# Fitting a minibinder to the charged face of a phage protein

The surface covered by the binder lay across two helices of the target, a phage protein from bacteria, and extended onto neighbouring strands and loops. It was rich in lysine and arginine, with acidic and nonpolar side chains scattered among them.

Target sequence: MAAKTVTIESKDYVFNTLKEAQKYYDTIVKELYDAKLTLTTGQDLEDLKWIYTTYCNHTNYNVDRLKEFDIVGFKGISTVRQNGGQYIPTKCCAVIFSDGTEEEFFTDKAIKEIAIKQNPR

Starting minibinder, 70 residues: QFYLEEYLEEMSDEAVDFYYWIEHLLDQWKAGGRSPETLAAIRKEFQQEVPQLSEEERNFLRDWFAGELQ

Backbone model:
Amino acid sequence: MAAKTVTIESKDYVFNTLKEAQKYYDTIVKELYDAKLTLTTGQDLEDLKWIYTTYCNHTNYNVDRLKEFDIVGFKGISTVRQNGGQYIPTKCCAVIFSDGTEEEFFTDKAIKEIAIKQNPR
Amino acid sequence: QFYLEEYLEEMSDEAVDFYYWIEHLLDQWKAGGRSPETLAAIRKEFQQEVPQLSEEERNFLRDWFAGELQ
């Protein structure tokens, strides 16, 4: 039950709690969605690339795709989140690869997996 | 206003950590072949820890996880 810190290495920053780290990046995603912008430069891009790549490596997800294609950007999209039979609309992130393909990227789940690895039980 | 992150924002840090821990265990259970024994252990951990949360937090978490843990 202890709160977990979260280190975002690309930012050189330690969030005091999981909730704070998740909120920071959720806010960025909502801003991208509302403004209909694609994020292609800057610290926020570096952070989202690090979060996605670290999540993939920790969970052995999409690792072959990361070997073949670069991440060129992120944008906000509207989708539905499902758990236990409930569907809730959400604004989430989409990762954009150098081959022009995109996929949903739930930053809250990725940050949670990073936090669990950084704070083993 | 109906988004998951808005519900989580109203919850304590302890409740948010618990929510994501249960999600992690369920994700691993699905990836590992959905063993009934593993699911039963997750359900037991959920039932042991949920009463320590506020009434509002308990109601949300029970409803959210009902399809898998009830």

Every structure and outcome here was computed, and none was measured. Each variant was compared with the parent, the best design up to that point. Mutations always refer to the binder, and target residues are identified as such.

## Helices 1 and 2 of the binder

H24Q changed a histidine in helix 2 that hydrogen-bonded to target E113 and rested against target I116. The modelled interaction became much weaker, and the binder could not be placed reliably. Glutamine can also form hydrogen bonds, so the shape of the histidine ring probably mattered as well.

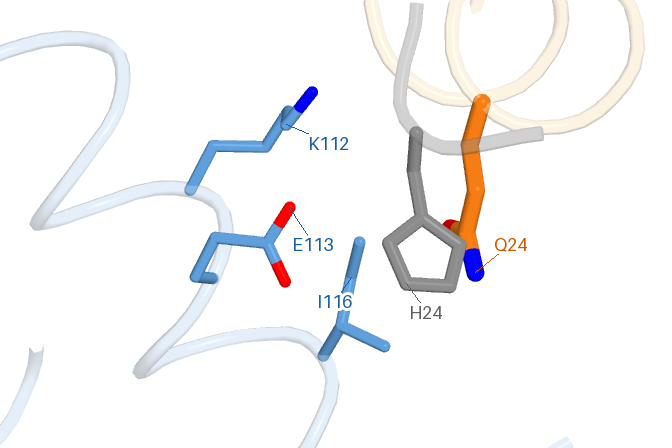
H24Q beside target K112, E113 and I116, with the old side chain in gray, the new one in orange and target residues in blue. The close-ups each come from a single predicted structure, whose polar contacts are dashed; the discussion ignores those that don't recur across predictions.

Y19E replaced a helix 2 tyrosine that only grazed target R81. The predicted interaction weakened sharply, leaving no dependable binding geometry. So light a contact did not explain the loss, although the ring may have supported the binder's own packing.

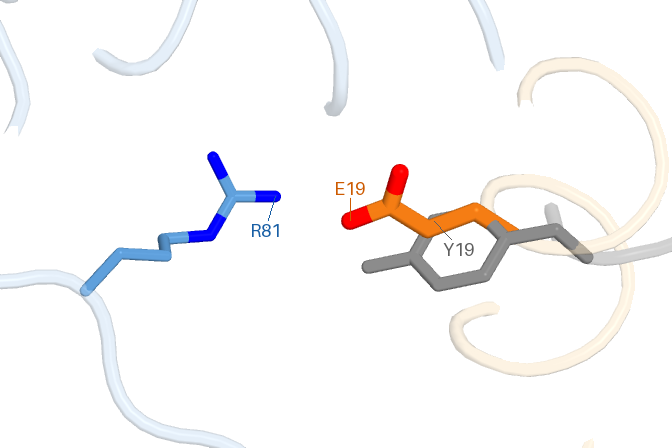
Y19E near target R81, with the variant laid onto the parent's pose.

E9Y/W21Y/E23Q altered three contacts together. In helix 1, E9 formed a salt bridge with target K23 and a backbone hydrogen bond to target K19. In helix 2, W21 lay against target I116 and R121, while E23 paired with target R81 and K112. The modelled interaction was far weaker, with no convincing arrangement of the chains. Removing acids from a basic surface was a plausible cause, but their effect could not be separated from that of the smaller ring.

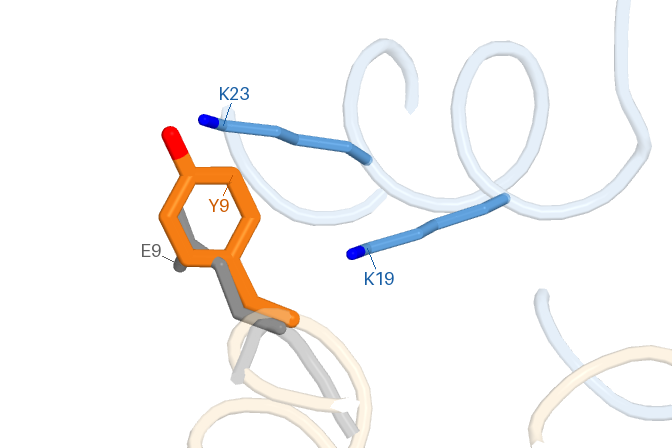
E9Y near target K19 and K23, superimposed on the parent's pose.

L8M/E9Q/F65Q neutralized the same E9, along with changing L8, which brushed target K19, and F65 in helix 4, which had no consistent target contact. Predicted binding fell steeply, and the binder's position became uncertain. Either the missing charge or a polar side chain disturbing the fold at position 65 might have contributed.

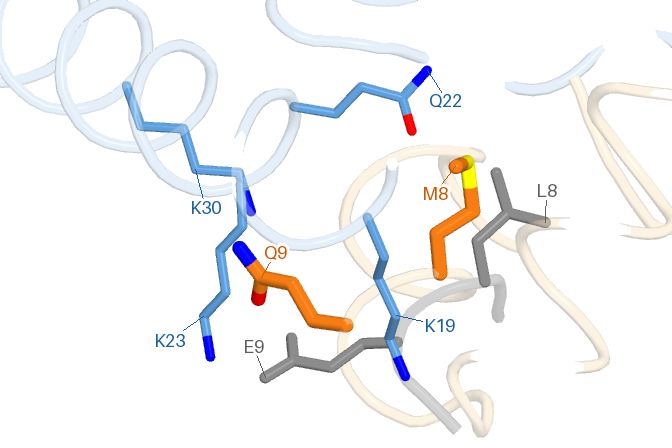
E9Q and L8M on the parent's pose, with target K19, Q22, K23 and K30.

## The N-terminal regions of both chains

D13S/D17E changed the early part of helix 2, where D13 leaned on target T17 and D17 skimmed target A2, A3, K4 and L18. The modelled interaction grew stronger, and this variant became the parent. E17 hydrogen-bonded to the backbone of target K4, while S13 made only light contacts. Glutamate's extra methylene probably supplied useful reach, though neither mutation was tested alone.

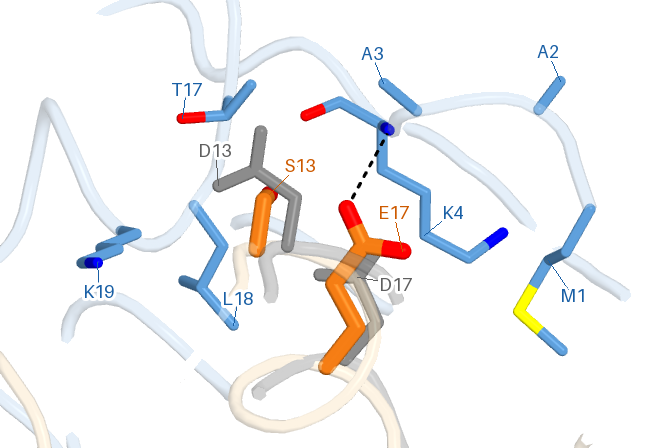
D17E and D13S among target M1, A2, A3, K4, T17, L18 and K19.

E5K/E68Y replaced E5 in helix 1, which hydrogen-bonded to target T90 and the backbone of target K91, and E68 in helix 4, which touched target G84. The result was a weaker predicted interaction. K5 formed salt bridges with target D26 and D108 but approached the positive target R81, and Y68 lay against target N83 and G84. Binder L4 also lost a backbone hydrogen bond with target P89. Repulsion and lost hydrogen bonds may have outweighed the new pairings.

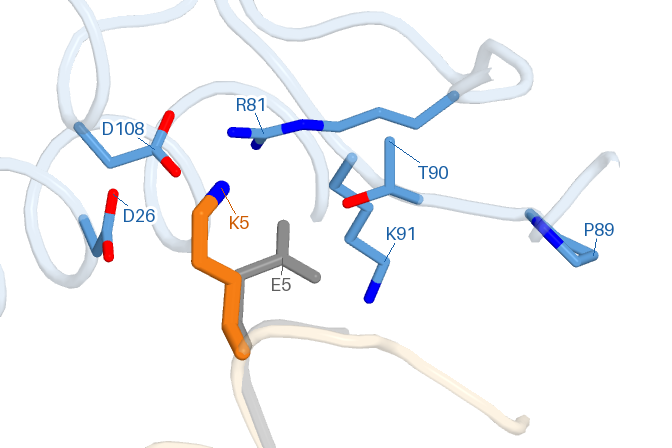
E5K with target D26, R81, P89, T90, K91 and D108.

M11G removed the side chain of a loop residue whose backbone hydrogen-bonded to target K19. The modelled interaction weakened. That bond survived and helix 4 gained contacts with target G84, but binder Y3 lost its hold on target P89, T90 and K91. Glycine may have loosened the link between the first two helices.

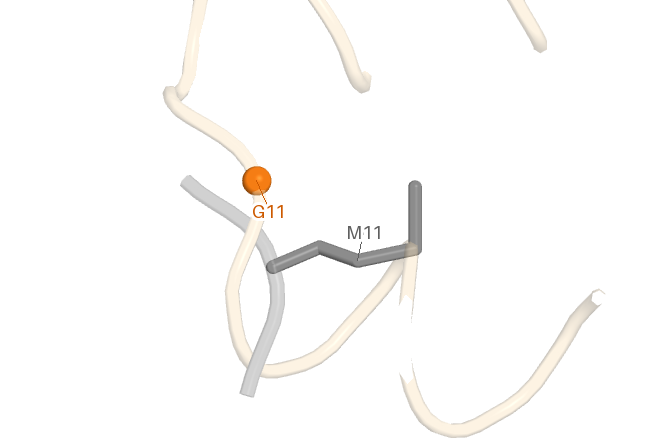
M11G, with no target residue close enough to be drawn.

## The charged patch around target K112

H24E put an acid in place of the histidine that met target E113 and I116. A much weaker interaction was predicted, without a trustworthy placement. Repulsion from target E113 was likely, but neutral glutamine had also fared badly, so loss of the ring was the explanation that fitted both.

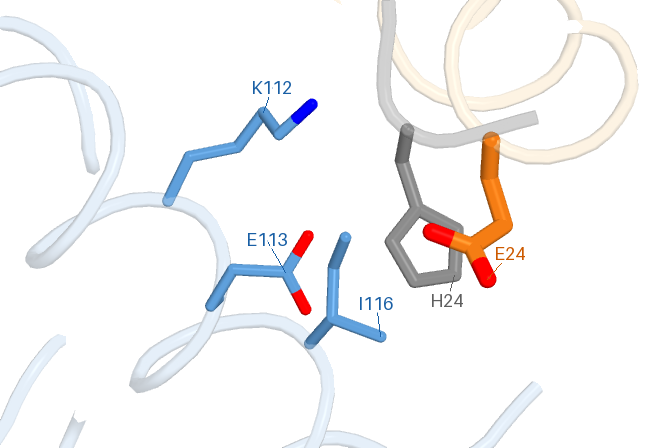
H24E beside target K112, E113 and I116.

E9M/E23Q/E45R replaced glutamates that formed salt bridges: E9 with target K23, E23 with target R81 and K112, and E45, in helix 3, with target R121. The modelled interaction weakened greatly, and no well-defined complex emerged. Charge complementarity had probably suffered, although no single mutation could be blamed.

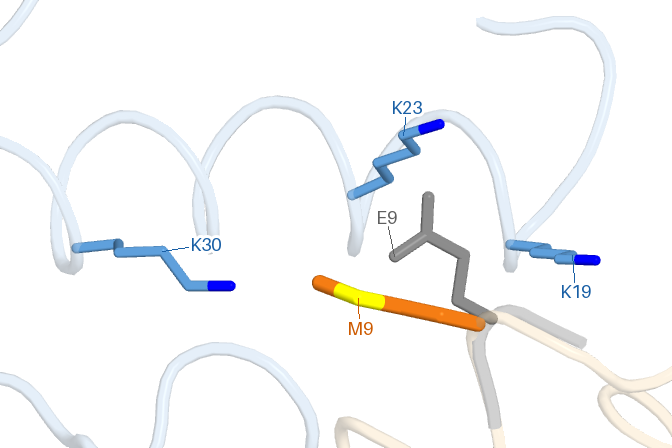
E9M near target K19, K23 and K30, overlaid on the parent's pose.

E23Y changed only the glutamate that paired with target R81 and K112 and lay along target K109. Predicted binding was far weaker, and the docking was unresolved. This single mutation suggested that the basic cluster needed a carboxylate, had little room for a ring, or both.

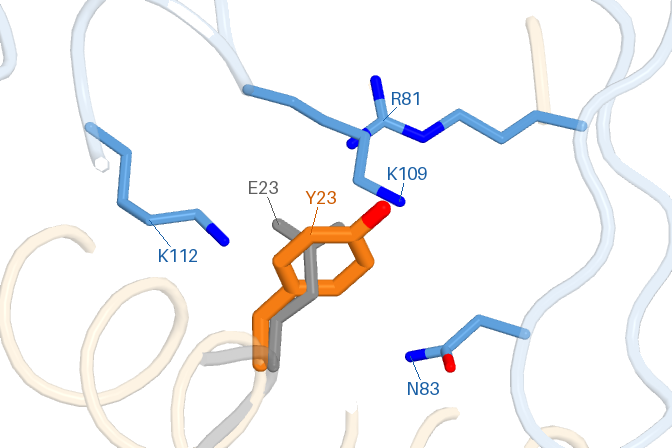
E23Y on the parent's pose, with target R81, N83, K109 and K112.

## The target's strands and terminal loops

F2Y added a hydroxyl to a ring in the binder's opening loop that lightly touched target I88 and P89. The modelled interaction strengthened, and the mutation was carried forward. Y2 kept the same faint contacts, while binder E17 gained packing against target A3. The local contacts did not explain the gain.

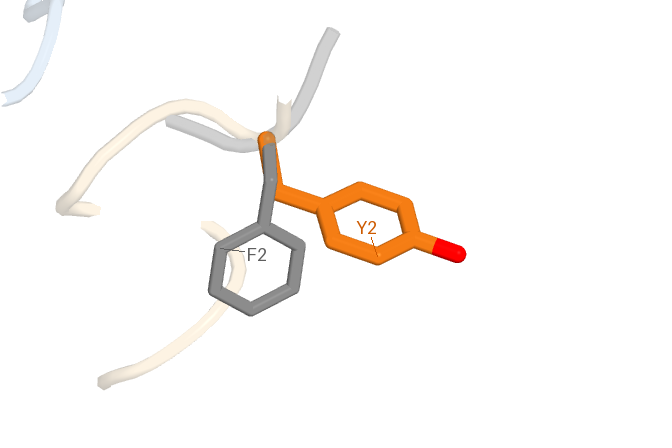
F2Y, with no target residue within drawing distance.

E17R reversed the charge of the residue that nestled against target A3 and L18 and hydrogen-bonded to the backbone of target K4. This gave a weaker predicted interaction. R17 merely brushed target M1, K4 and L18. Arginine's side chain cannot accept a hydrogen bond from a backbone amide, which probably accounted for part of the loss.

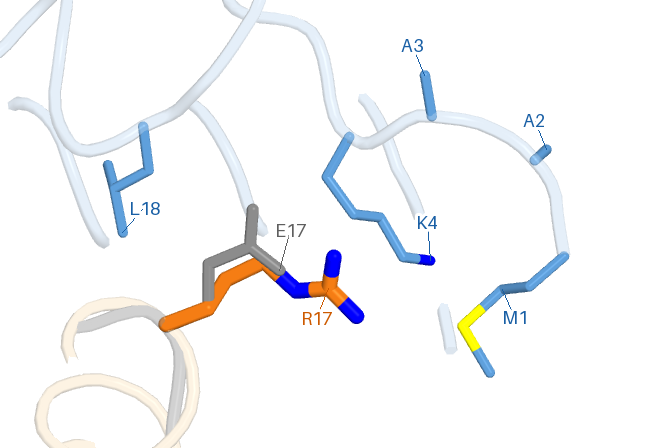
E17R with target M1, A2, A3, K4 and L18.

W21E/E68S exchanged the tryptophan covering target I116 and R121 and shortened the glutamate beside target G84. The modelled interaction became much weaker. E21 formed a salt bridge with target R121 but no longer covered target I116, and S68 only skimmed target G84 and G85. An exposed ion pair was probably a poor exchange for broad aromatic packing, though E68S may have shared the cost.

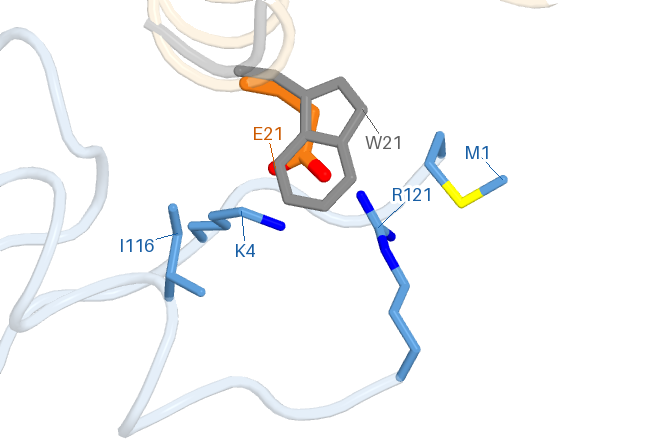
W21E with target M1, K4, I116 and R121.

Y3N/S13D/Q52E replaced the loop tyrosine lying across target P89, T90 and K91, restored aspartate where S13 grazed target T17 and K19, and changed a helix 3 glutamine with no lasting target contact. The predicted interaction got stronger, making this the new parent. D13 hydrogen-bonded to target T17, E52 just reached target M1, and N3 had no regular partner. Binder L4 and E5 lost hydrogen bonds to the target backbone, but Y2 now bonded to target N83 and settled against target Q86 and I88. The gain may have come from this rearrangement, from D13, or from both.

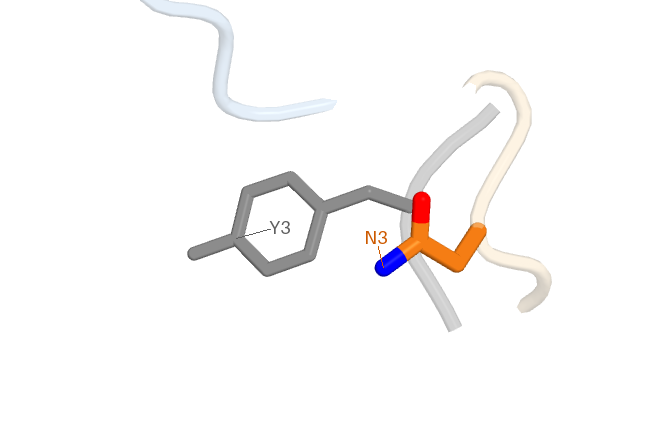
Y3N, with the old binder laid onto the new pose and no target residue near enough to be drawn.

## The two ends of helix 2

D13P/D27Q removed the aspartate bonded to target T17 and another that paired with target K109 and K112 while sitting near the like-charged target E113. Modelled binding dropped sharply, and no reliable complex was obtained. Proline cannot make aspartate's side-chain hydrogen bond and glutamine cannot form salt bridges, so either mutation could have been responsible.

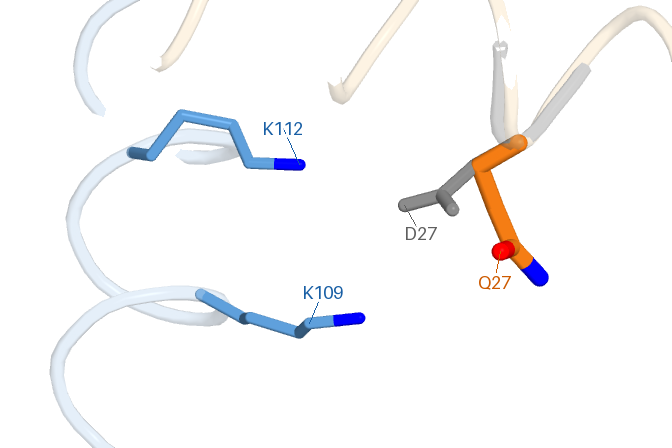
D27Q near target K109 and K112, superimposed on the parent's pose.

D13Y/D63E again replaced the partner of target T17 and lengthened a helix 4 aspartate in marginal contact with target G84. The modelled interaction was far weaker, with the binder's orientation left in doubt. A bulky ring crowding the start of helix 2 seemed the likelier cause, but D63E could not be excluded.

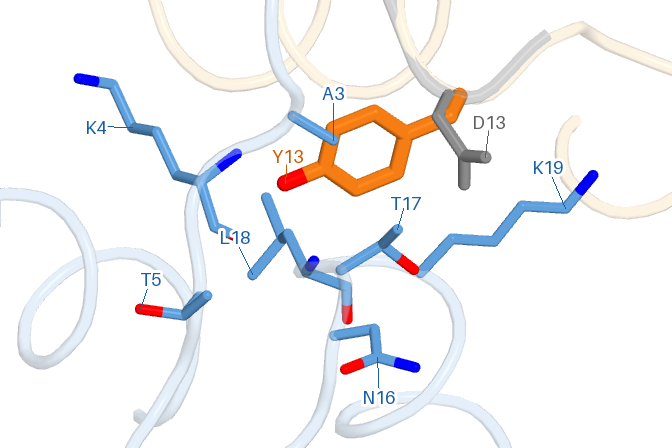
D13Y on the parent's pose, with target A3, K4, T5, N16, T17, L18 and K19.

## The interface as a whole

The best design was the parent produced by Y3N/S13D/Q52E. It differed from the start by F2Y/Y3N/D17E/Q52E, position 13 having returned to aspartate. Its modelled interaction was much stronger than that of the start, and its interface was predicted with confidence.

Final sequence: QYNLEEYLEEMSDEAVEFYYWIEHLLDQWKAGGRSPETLAAIRKEFQQEVPELSEEERNFLRDWFAGELQ

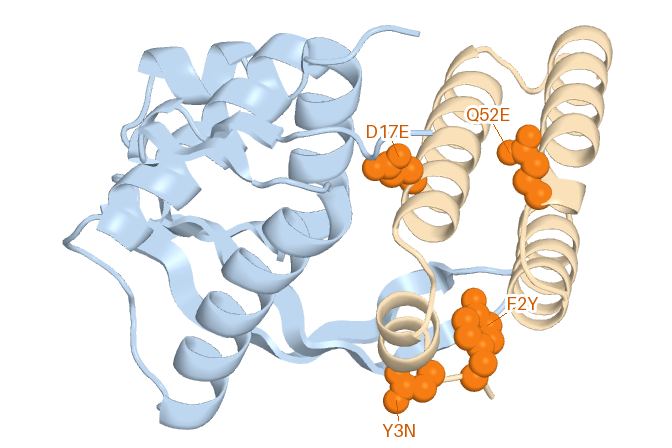
The final complex, with the target in pale blue, the binder in pale orange and side chains that differ from the start as orange spheres.

The predictions favored an interface carried by binder helix 2, combining acids with rings. E23 and D27 faced target K109 and K112, E17 reached the backbone of target K4, and the small D13 bonded to target T17. H24 joined a hydrogen bond to target E113 with packing against target I116, which W21 also covered. Y20, never varied, contacted both target helices. Single mutations supported E17, Y19, E23 and H24, whereas the evidence for D13, W21, D27 and the helix 1 acid E9 came only from combinations.

At the edges, the predictions favored tyrosine over phenylalanine at binder position 2 and methionine over glycine at position 11, and they tolerated losing the ring at position 3. They disfavored variants that stripped acids from opposite the target's lysines, put positive charges at positions 5 or 17, placed proline or a bulky ring at 13, or traded the rings at 19, 21 and 24 for flexible polar side chains.